Biochemist: Which surface does the binder cover? The target is a YegP family protein from Angelakisella massiliensis, possibly just one domain of it, and the binder is a 70-residue minibinder.
Target sequence: MEEGIFILTEDRAGEYRFRFQLRNGQILGSSEGYASKAGCRRGVESVRRNASKADIVEEGYGRCPKFELFSDRSGKFRFRLLASNGEAILASDAYSDVKQAEEACRKVQCLAISSPVEDHSV
Starting binder: NEYERIYERLLSIASALAPLYTELKKAGDGALSEEEARAMEKAMDRLFDLVEIYRSRWQESEEERRRQQQ

Folding the sequences together gives this model.
């Protein structure tokens, strides 16, 4: 059974981030930096609440919450998850195949609410 | 499911307080003493720990229900 996990980290500048990954280590997406751990943990909850409700659409289409699929400048494919208020709360790395980016969206949709958080900021 | 209700209520409270704490932490310069900031950070951590506990209990109760339907 495929399982996900949120990993919460703190960088040297004191900013907090999370990444969402499969237990096998495959990273599906990462957050921006947060000024506080509380803000970062709220961001995890935002992914949990929005992911299952978000349709997968082309950039610029649909209503929030949504996964926007798009091509970057180098022709690779990425997604971002926009919360109901329009905030980007999770963004993927680049994929060479749009199907892989879309599948990553589906995994976040299905796994986020049941995925625990591990606090690696200590 | 009672665990889901408690999870949602705890999350609502934590989500409302998190921006206030973030704002105070960013101010940095006398909005909070270092002792007060540490106390608030610990309090916020404990609140989100409770959110995690009830999310976990809710998810476990859903898995048990699915198993009993087989």
């Amino acid at each position: 059974m495929e399982e996900g996990i949120f990993i919460l980290t703190e960088d040297r500048a004191g900013e907090y981030r999370f990444r969402f990954q499969l237990r096998n280590g495959q990273i599906l997406g990462s957050s921006e930096g947060y000024a506080s751990k509380a803000g970062c943990r709220r961001g995890v909850e935002s992914v949990r609440r929005n992911a299952s409700k978000a349709d997968i659409v082309e950039e610029g289409y649909g209503r929030c919450p949504k996964f926007e699929l798009f091509s970057d400048r180098s022709g690779k494919f990425r997604f971002r998850l926009l919360a109901s208020n329009g905030e980007a709360i999770l963004a993927s790395d680049a994929y060479s195949d749009v199907k892989q980016a879309e599948e990553a969206c589906r995994k976040v949709q299905c796994l986020a609410i049941s995925s625990p958080v591990e606090d690696h900021s200590v | 499911n009672e665990y889901e209700r408690i999870y949602e209520r705890l999350l609502s409270i934590a989500s409302a307080l998190a921006p206030l704490y973030t704002e105070l932490k960013k101010a940095g310069d006398g909005a909070l003493s270092e002792e007060e900031a540490r106390a608030m950070e610990k309090a916020m951590d404990r609140l989100f720990d409770l959110v995690e506990i009830y999310r976990s209990r809710w998810q476990e109760s859903e898995e048990e229900r699915r198993r009993q339907q087989q």

Structural biologist: It covers a mostly helical face, rich in positive charge, plus a nearby loop and a little strand. The target's K37, A38, R41, R42, E45, R48 and R49 lie on helices, S36, S115 and P116 in loops, I113 and S114 at a helix, and V117 on a strand. Two binder helices meet this face. In helix 1, Y7 hydrogen-bonds to the target's E45, and L11 packs against E45 and R49. In helix 2, D45, D49 and E52 pair with basic residues, while F48 and W58 add aromatic packing. Everything here, the structures as well as the binding outcomes, is computed from models of the two chains together; nothing was measured.

Biochemist: The first step is R55→H in helix 2. R55 packs on the target's R48 despite their like charges, and its side chain hydrogen-bonds to the backbone of I113. What happens?

Structural biologist: The change is strongly disfavored by the calculation, so the starting design stays the current lead. The model finds no trustworthy placement for H55, so its contacts can't be read. Losing the arginine's reach to I113 may contribute, but that is an inference.

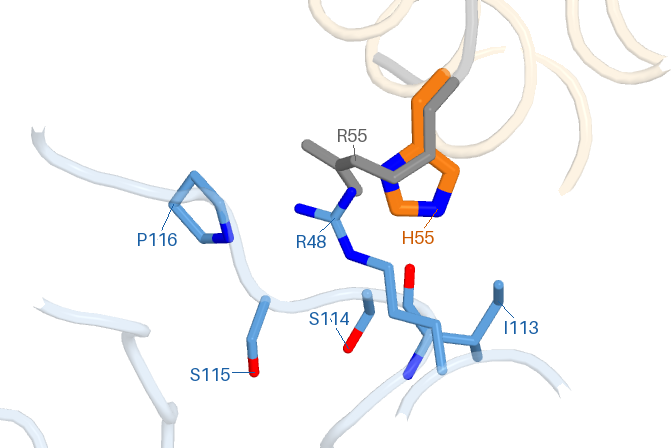
Binder change R55→H laid onto the earlier pose, with the old side chain gray, the new one orange and the target's R48, I113, S114, S115 and P116 blue. Throughout, dashed lines are the polar contacts of just the one model drawn; the text follows the consensus of the predictions, so the two can differ.

Biochemist: The next step makes two changes, K25→Y in helix 1 and D45→W in helix 2. K25 bonds to the backbone of the target's A35 and packs on S36. D45 forms salt bridges with K37 and R41.

Structural biologist: Predicted affinity decreases sharply, and the lead is unchanged. Neither new residue has a reliable position. Tryptophan can't replace aspartate's negative charge beside two basic residues, a likely part of the problem, though the pair doesn't separate the two effects.

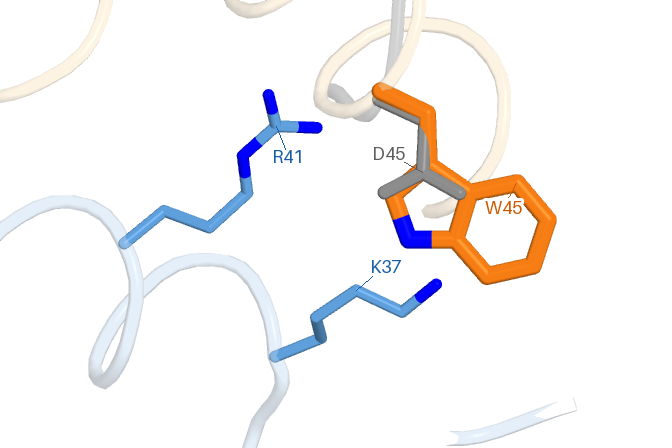
Binder change D45→W laid onto the earlier pose, near the target's K37 and R41.

Biochemist: Now F48→Q, in helix 2. The phenylalanine packs on the target's A38, R41 and R42. Can a polar side chain stand in?

Structural biologist: It is predicted to be very harmful, and the lead stays put. Q48 has no dependable pose. Glutamine is polar and lacks an aromatic ring, so it probably can't recover the packing F48 supplied.

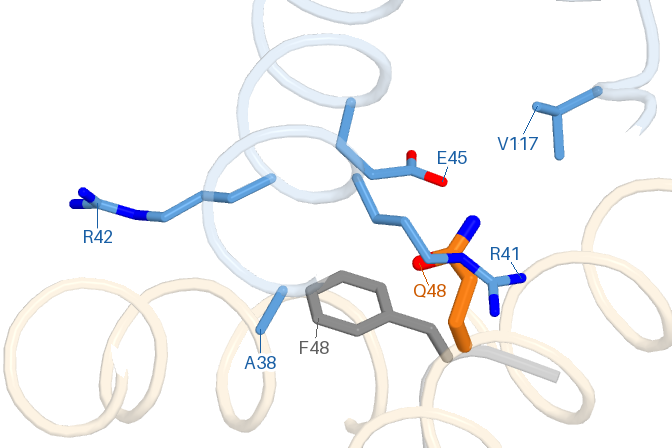
Binder change F48→Q laid onto the earlier pose, with the target's A38, R41, R42, E45 and V117.

Biochemist: Next, D45→T by itself. That removes the charge that pairs with the target's K37 and R41, but keeps a small polar side chain.

Structural biologist: This design is predicted to bind much more weakly, so it is not carried forward. T45 only grazes K37 and R41. F48 gains a hydrogen bond from its backbone to R41, while K25 loses its packing on S36. The likely cause is charge: neutral threonine can't form the salt bridges.

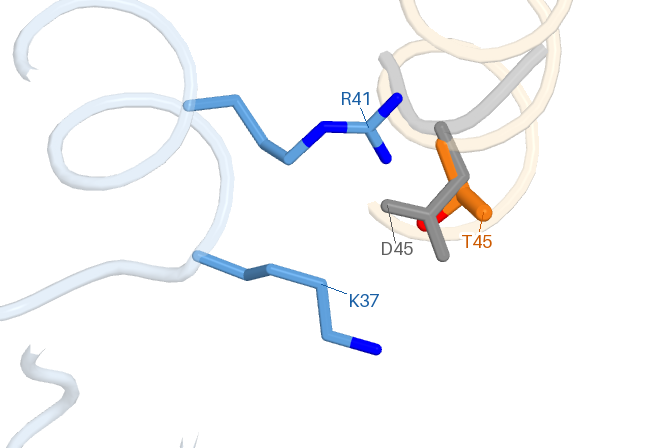
Binder change D45→T, near the target's K37 and R41.

Biochemist: What about K26→H in helix 1? K26 packs on the target's A35.

Structural biologist: A large drop in affinity is expected, and the lead holds. H26 can't be placed with confidence. Histidine is shorter than lysine and usually less charged, but one modest contact with A35 doesn't explain so large a loss.

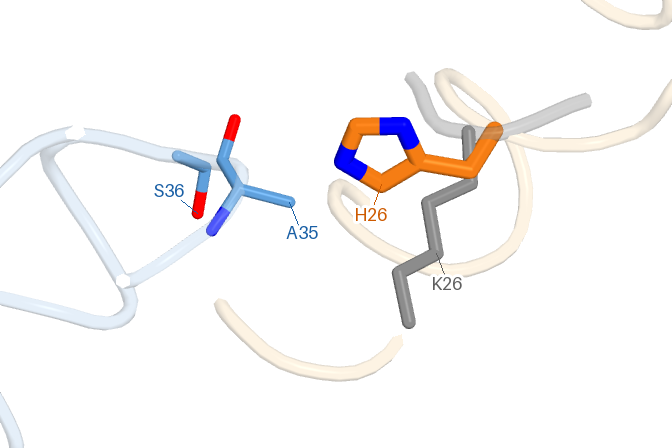
Binder change K26→H laid onto the earlier pose, near the target's A35 and S36.

Biochemist: Another double change: L11→F in helix 1 and E41→Y in helix 2. L11 packs on the target's E45 and R49, and E41 makes only slight contact with Y16.

Structural biologist: The calculation disfavors the pair by a wide margin, and the lead remains. F11 still packs on E45 and R49, but Y41 holds no lasting contact. Nearby, S15 loses its backbone hydrogen bond to R42, and A18 and P19 lose their packing there. The bulkier phenylalanine may disturb its neighbors, though E41→Y could share the blame.

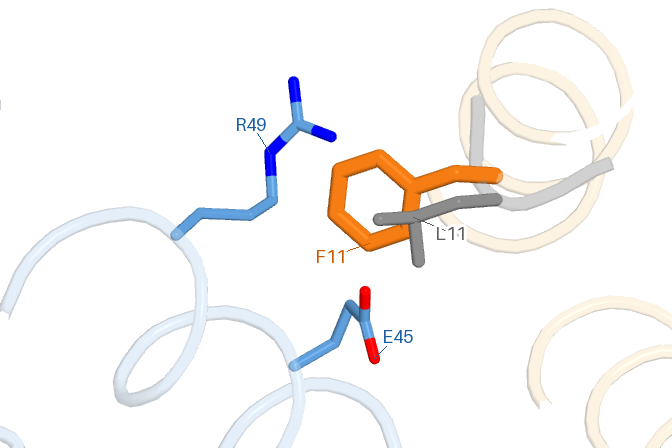
Binder change L11→F, near the target's E45 and R49.

Biochemist: Then L11→M together with R55→Y. The first alters packing on the target's E45 and R49; the second replaces the arginine that reaches R48 and the backbone of I113.

Structural biologist: Together they are expected to reduce affinity greatly, so neither is kept. The binder settles in a different pose, where M11 brushes E45, R48 and I113 and Y55 packs on E45. Tyrosine lacks arginine's charge, but with the whole pose shifted, no single cause can be isolated.

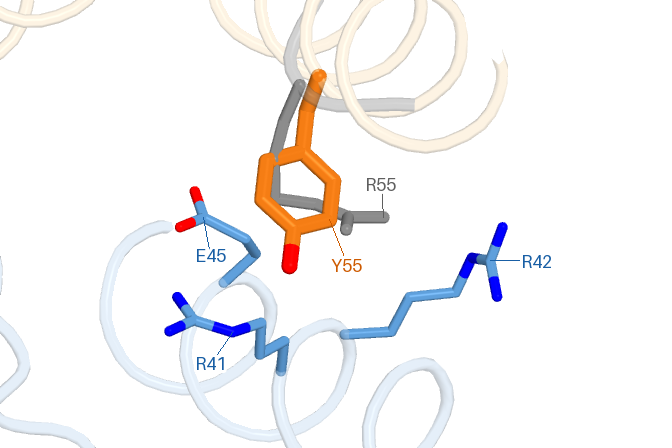
Binder change R55→Y with the old binder laid onto the new pose, near the target's R41, R42 and E45.

Biochemist: The next step pairs D45→V with R55→Q, both in helix 2. The salt bridges to K37 and R41 are at stake, as is the bond to the backbone of I113.

Structural biologist: Again the prediction is much weaker binding, with no change of lead. Neither V45 nor Q55 has a confident position. Valine, like the threonine tried before, carries no charge for K37 and R41. That fits the loss, but R55→Q may add to it.

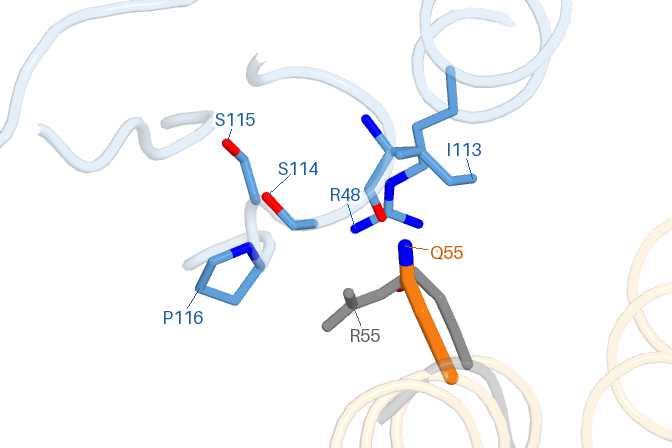
Binder change R55→Q laid onto the earlier pose, with the target's R48, I113, S114, S115 and P116.

Biochemist: D49→W is next. This helix 2 aspartate forms a salt bridge with the target's R41.

Structural biologist: It is predicted to be severely harmful, and the lead is retained. The model gives W49 no reliable pose. Swapping a small acid for a large, uncharged aromatic removes R41's partner, which is probably costly.

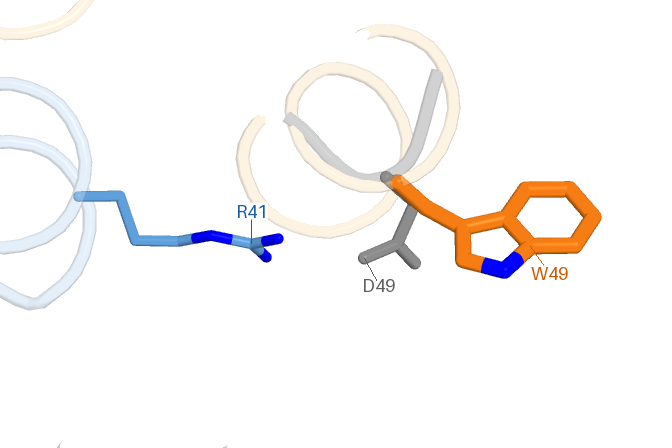
Binder change D49→W laid onto the earlier pose, near the target's R41.

Biochemist: Now E41→L alone, in helix 2. E41 just touches the target's Y16, so is there much to lose?

Structural biologist: More than the contacts suggest: predicted affinity falls steeply, and the lead stands. L41 has no trustworthy placement, and E41's slight touch on Y16 doesn't account for the size of the effect.

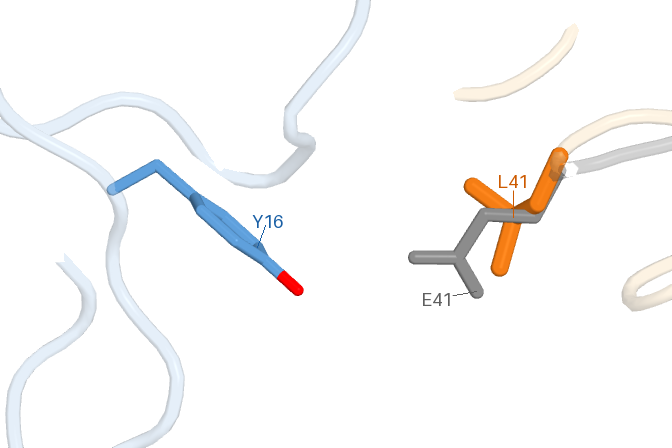
Binder change E41→L laid onto the earlier pose, near the target's Y16.

Biochemist: R55→H returns, this time with Q59→V, also in helix 2. Q59 packs on the target's S114, while R55 touches R48 and I113 as before.

Structural biologist: This pair is predicted to bind more tightly, and it becomes the current lead. H55 hydrogen-bonds to R48 and to the backbone of I113, and packs on R48 and S114. V59 keeps the packing on S114. Y7 now also packs on E45, and F48's backbone bonds to R41, while S15's backbone bond to R42, A18's packing on R42 and K25's on S36 disappear. Histidine may ease the charge clash with R48. Yet R55→H alone did badly, so the gain depends on the combination, and Q59→V is untested by itself.

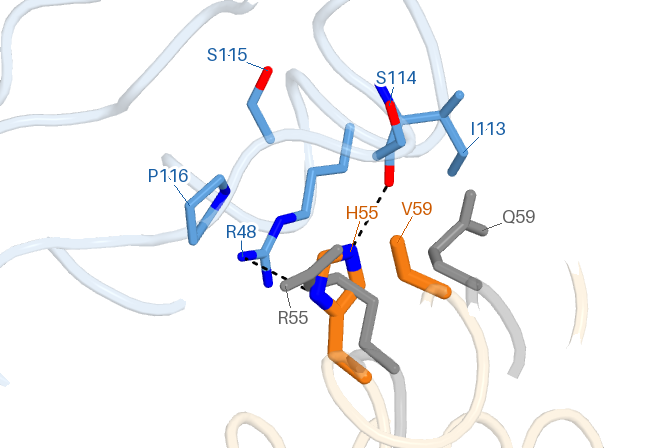
Binder changes R55→H and Q59→V, with the target's R48, I113, S114, S115 and P116.

Biochemist: On that lead, A18→V in helix 1. The alanine has only light contact with the target's A38 and R42.

Structural biologist: The calculation favors it, and it joins the current lead. V18 packs properly on A38 and R42, although P19 loses its packing on R42 and Y21 its packing on S36. Valine's larger nonpolar side chain probably fills the space better than alanine.

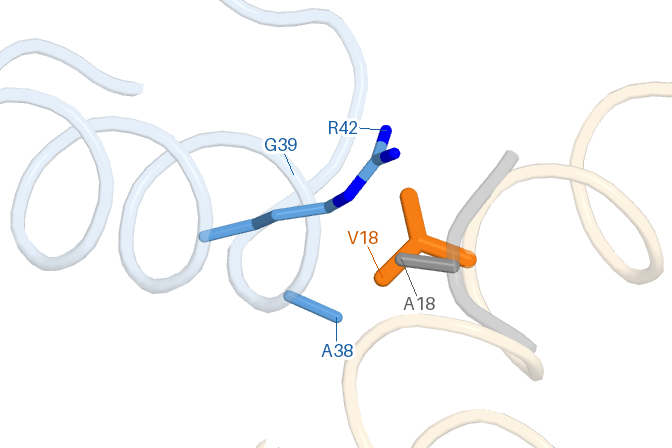
Binder change A18→V, near the target's A38, G39 and R42.

Biochemist: Next, M44→L in helix 2, where the methionine packs on the target's A38.

Structural biologist: It is predicted to be harmless, with affinity about level, so the lead keeps M44. L44 packs on A38 just as methionine does. Both are nonpolar and similar in size, which likely explains the tie.

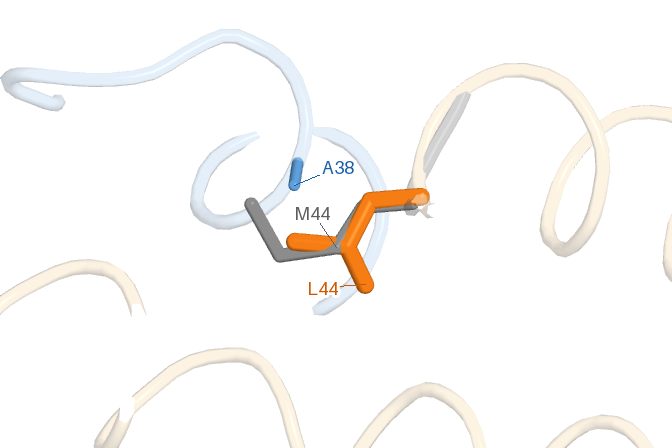
Binder change M44→L, near the target's A38.

Biochemist: D49 comes up again, now as D49→P. The aspartate still pairs with the target's R41.

Structural biologist: The change is expected to reduce affinity drastically, and the lead is unaltered. P49 makes no stable contact. S15 regains a backbone bond to R42, but F48's backbone bond to R41 and H55's bond to R48 are lost. Proline removes the charge and tends to disrupt helices, so both effects may matter.

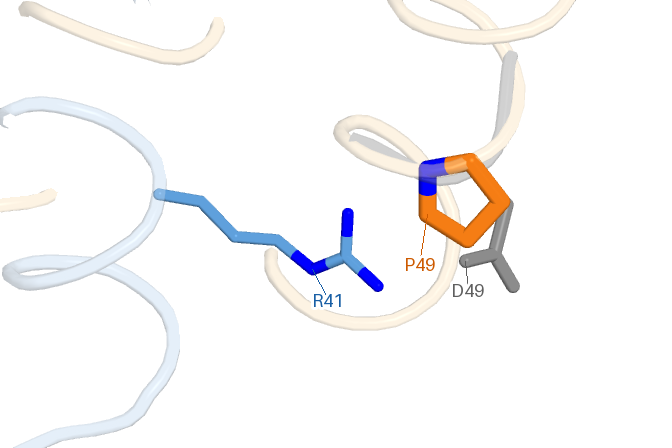
Binder change D49→P, near the target's R41.

Biochemist: And F48→Q once more, on the improved lead? F48 packs on the target's A38, R41 and R42, and its backbone bonds to R41.

Structural biologist: The improved background doesn't rescue it: much weaker binding is predicted, and F48 stays. Q48 again lacks a confident pose. The repeat supports the same inference, that this spot needs nonpolar, aromatic bulk.

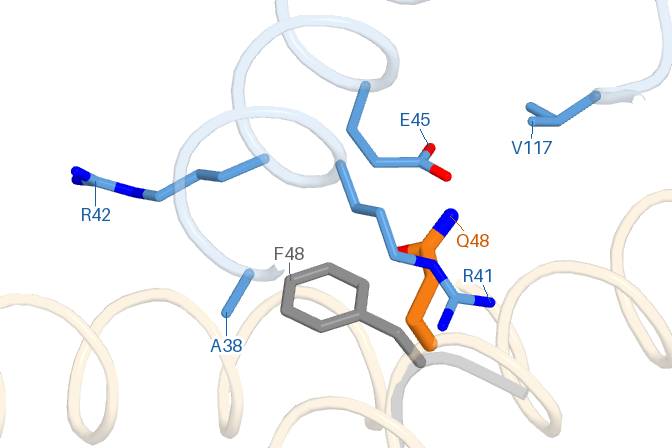
Binder change F48→Q laid onto the earlier pose, with the target's A38, R41, R42, E45 and V117.

Biochemist: V51→E, in helix 2, puts an acid where valine lightly touches the target's E45.

Structural biologist: It is predicted to be highly damaging, so V51 remains in the lead. E51 sits near E45 with the same negative charge, and repulsion is the probable reason. S15 loses its packing on R42, M44 its packing on A38, and F48 its backbone bond to R41.

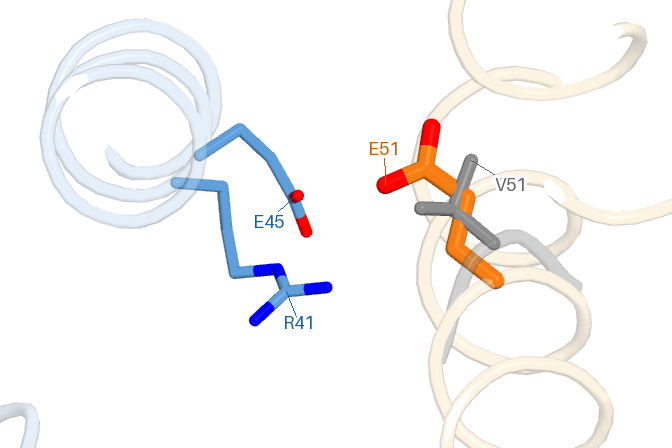
Binder change V51→E, near the target's R41 and E45.

Biochemist: Then K25→R in helix 1. In the current lead, K25 has no lasting contact with the target.

Structural biologist: Predicted affinity is essentially unchanged, and the lead keeps K25. R25 finds no steady contact either. One basic side chain replaces another away from the working interface, so a neutral result makes sense.

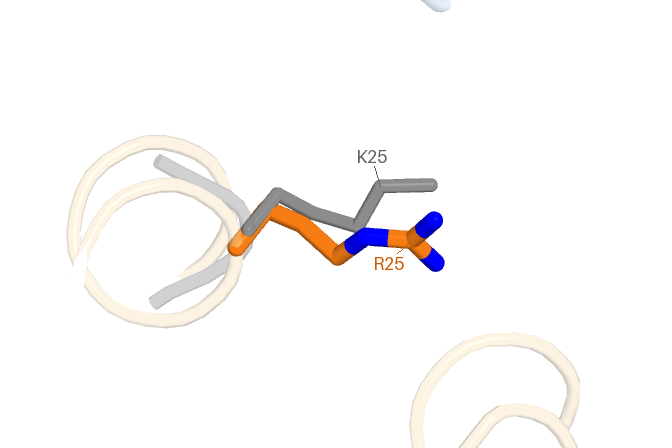
Binder change K25→R, with no target residue close enough to be drawn.

Biochemist: The next step joins E8→D in helix 1 with E52→Y in helix 2. E8 has no steady contact. E52 forms a salt bridge with the target's R48, and packs on V117 and bonds to its backbone, despite lying near E45.

Structural biologist: The pair is heavily disfavored by the calculation, leaving the lead intact. Neither new residue is placed reliably. Tyrosine has no negative charge to offer R48, so E52→Y is the likelier culprit, but the two changes weren't separated.

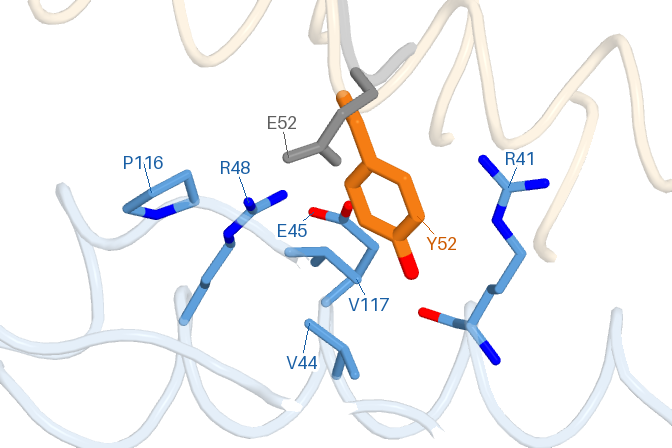
Binder change E52→Y laid onto the earlier pose, with the target's R41, V44, E45, R48, P116 and V117.

Biochemist: What about T22→D in helix 1? T22 has no steady contact in the current lead.

Structural biologist: No real difference in affinity is predicted, so T22 is kept. D22 does hydrogen-bond to the target's S36, and Y21 packs there again. Those contacts seem to add little, and the model doesn't show why.

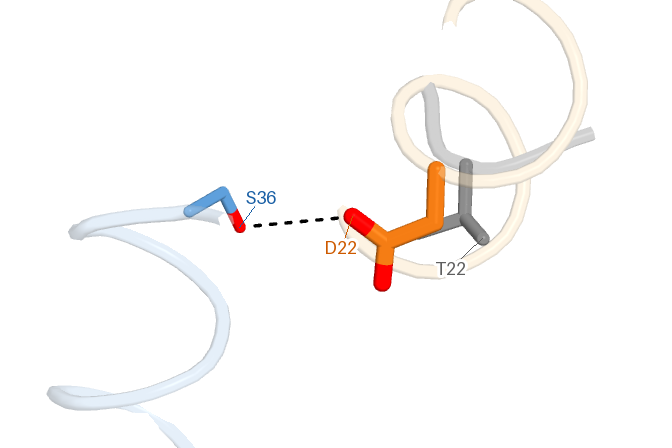
Binder change T22→D, near the target's S36.

Biochemist: Which design comes out best overall, and what does this target want from a binder?

Structural biologist: The best is the lead carrying A18→V, R55→H and Q59→V, predicted to bind far more tightly than the start.
Final binder: NEYERIYERLLSIASALVPLYTELKKAGDGALSEEEARAMEKAMDRLFDLVEIYHSRWVESEEERRRQQQ

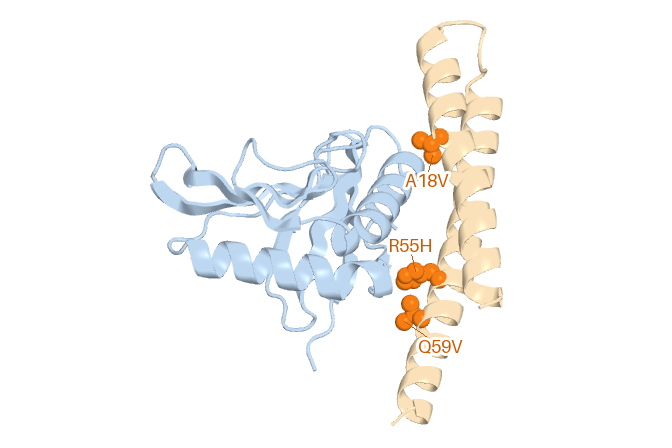
The whole final complex, with the target pale blue, the binder pale orange and the side chains that differ from the start as orange spheres.

Biochemist: So which positions matter most?

Structural biologist: The predictions favor acids facing the basic patch. D45 and D49 suit K37 and R41, and every uncharged replacement tried there fares far worse, though some came with other changes. E52 appears to do the same for R48, with less certainty, since it was changed only alongside E8. F48 should stay aromatic and nonpolar against A38, R41 and R42. Position 18 gains from valine's extra bulk, and position 44 accepts either methionine or leucine.

Biochemist: And what should a designer avoid?

Structural biologist: The predictions argue against adding negative charge beside E45, as V51→E does, and against proline at position 49. Histidine at 55 is favored only together with valine at 59, so they are best treated as a unit. L11 is best left alone, though it was changed only in pairs. K26 and E41 also look sensitive, for reasons the contacts don't reveal. Near S36, positions 22 and 25 tolerate the mild changes tried on the improved lead, but offer no predicted gain.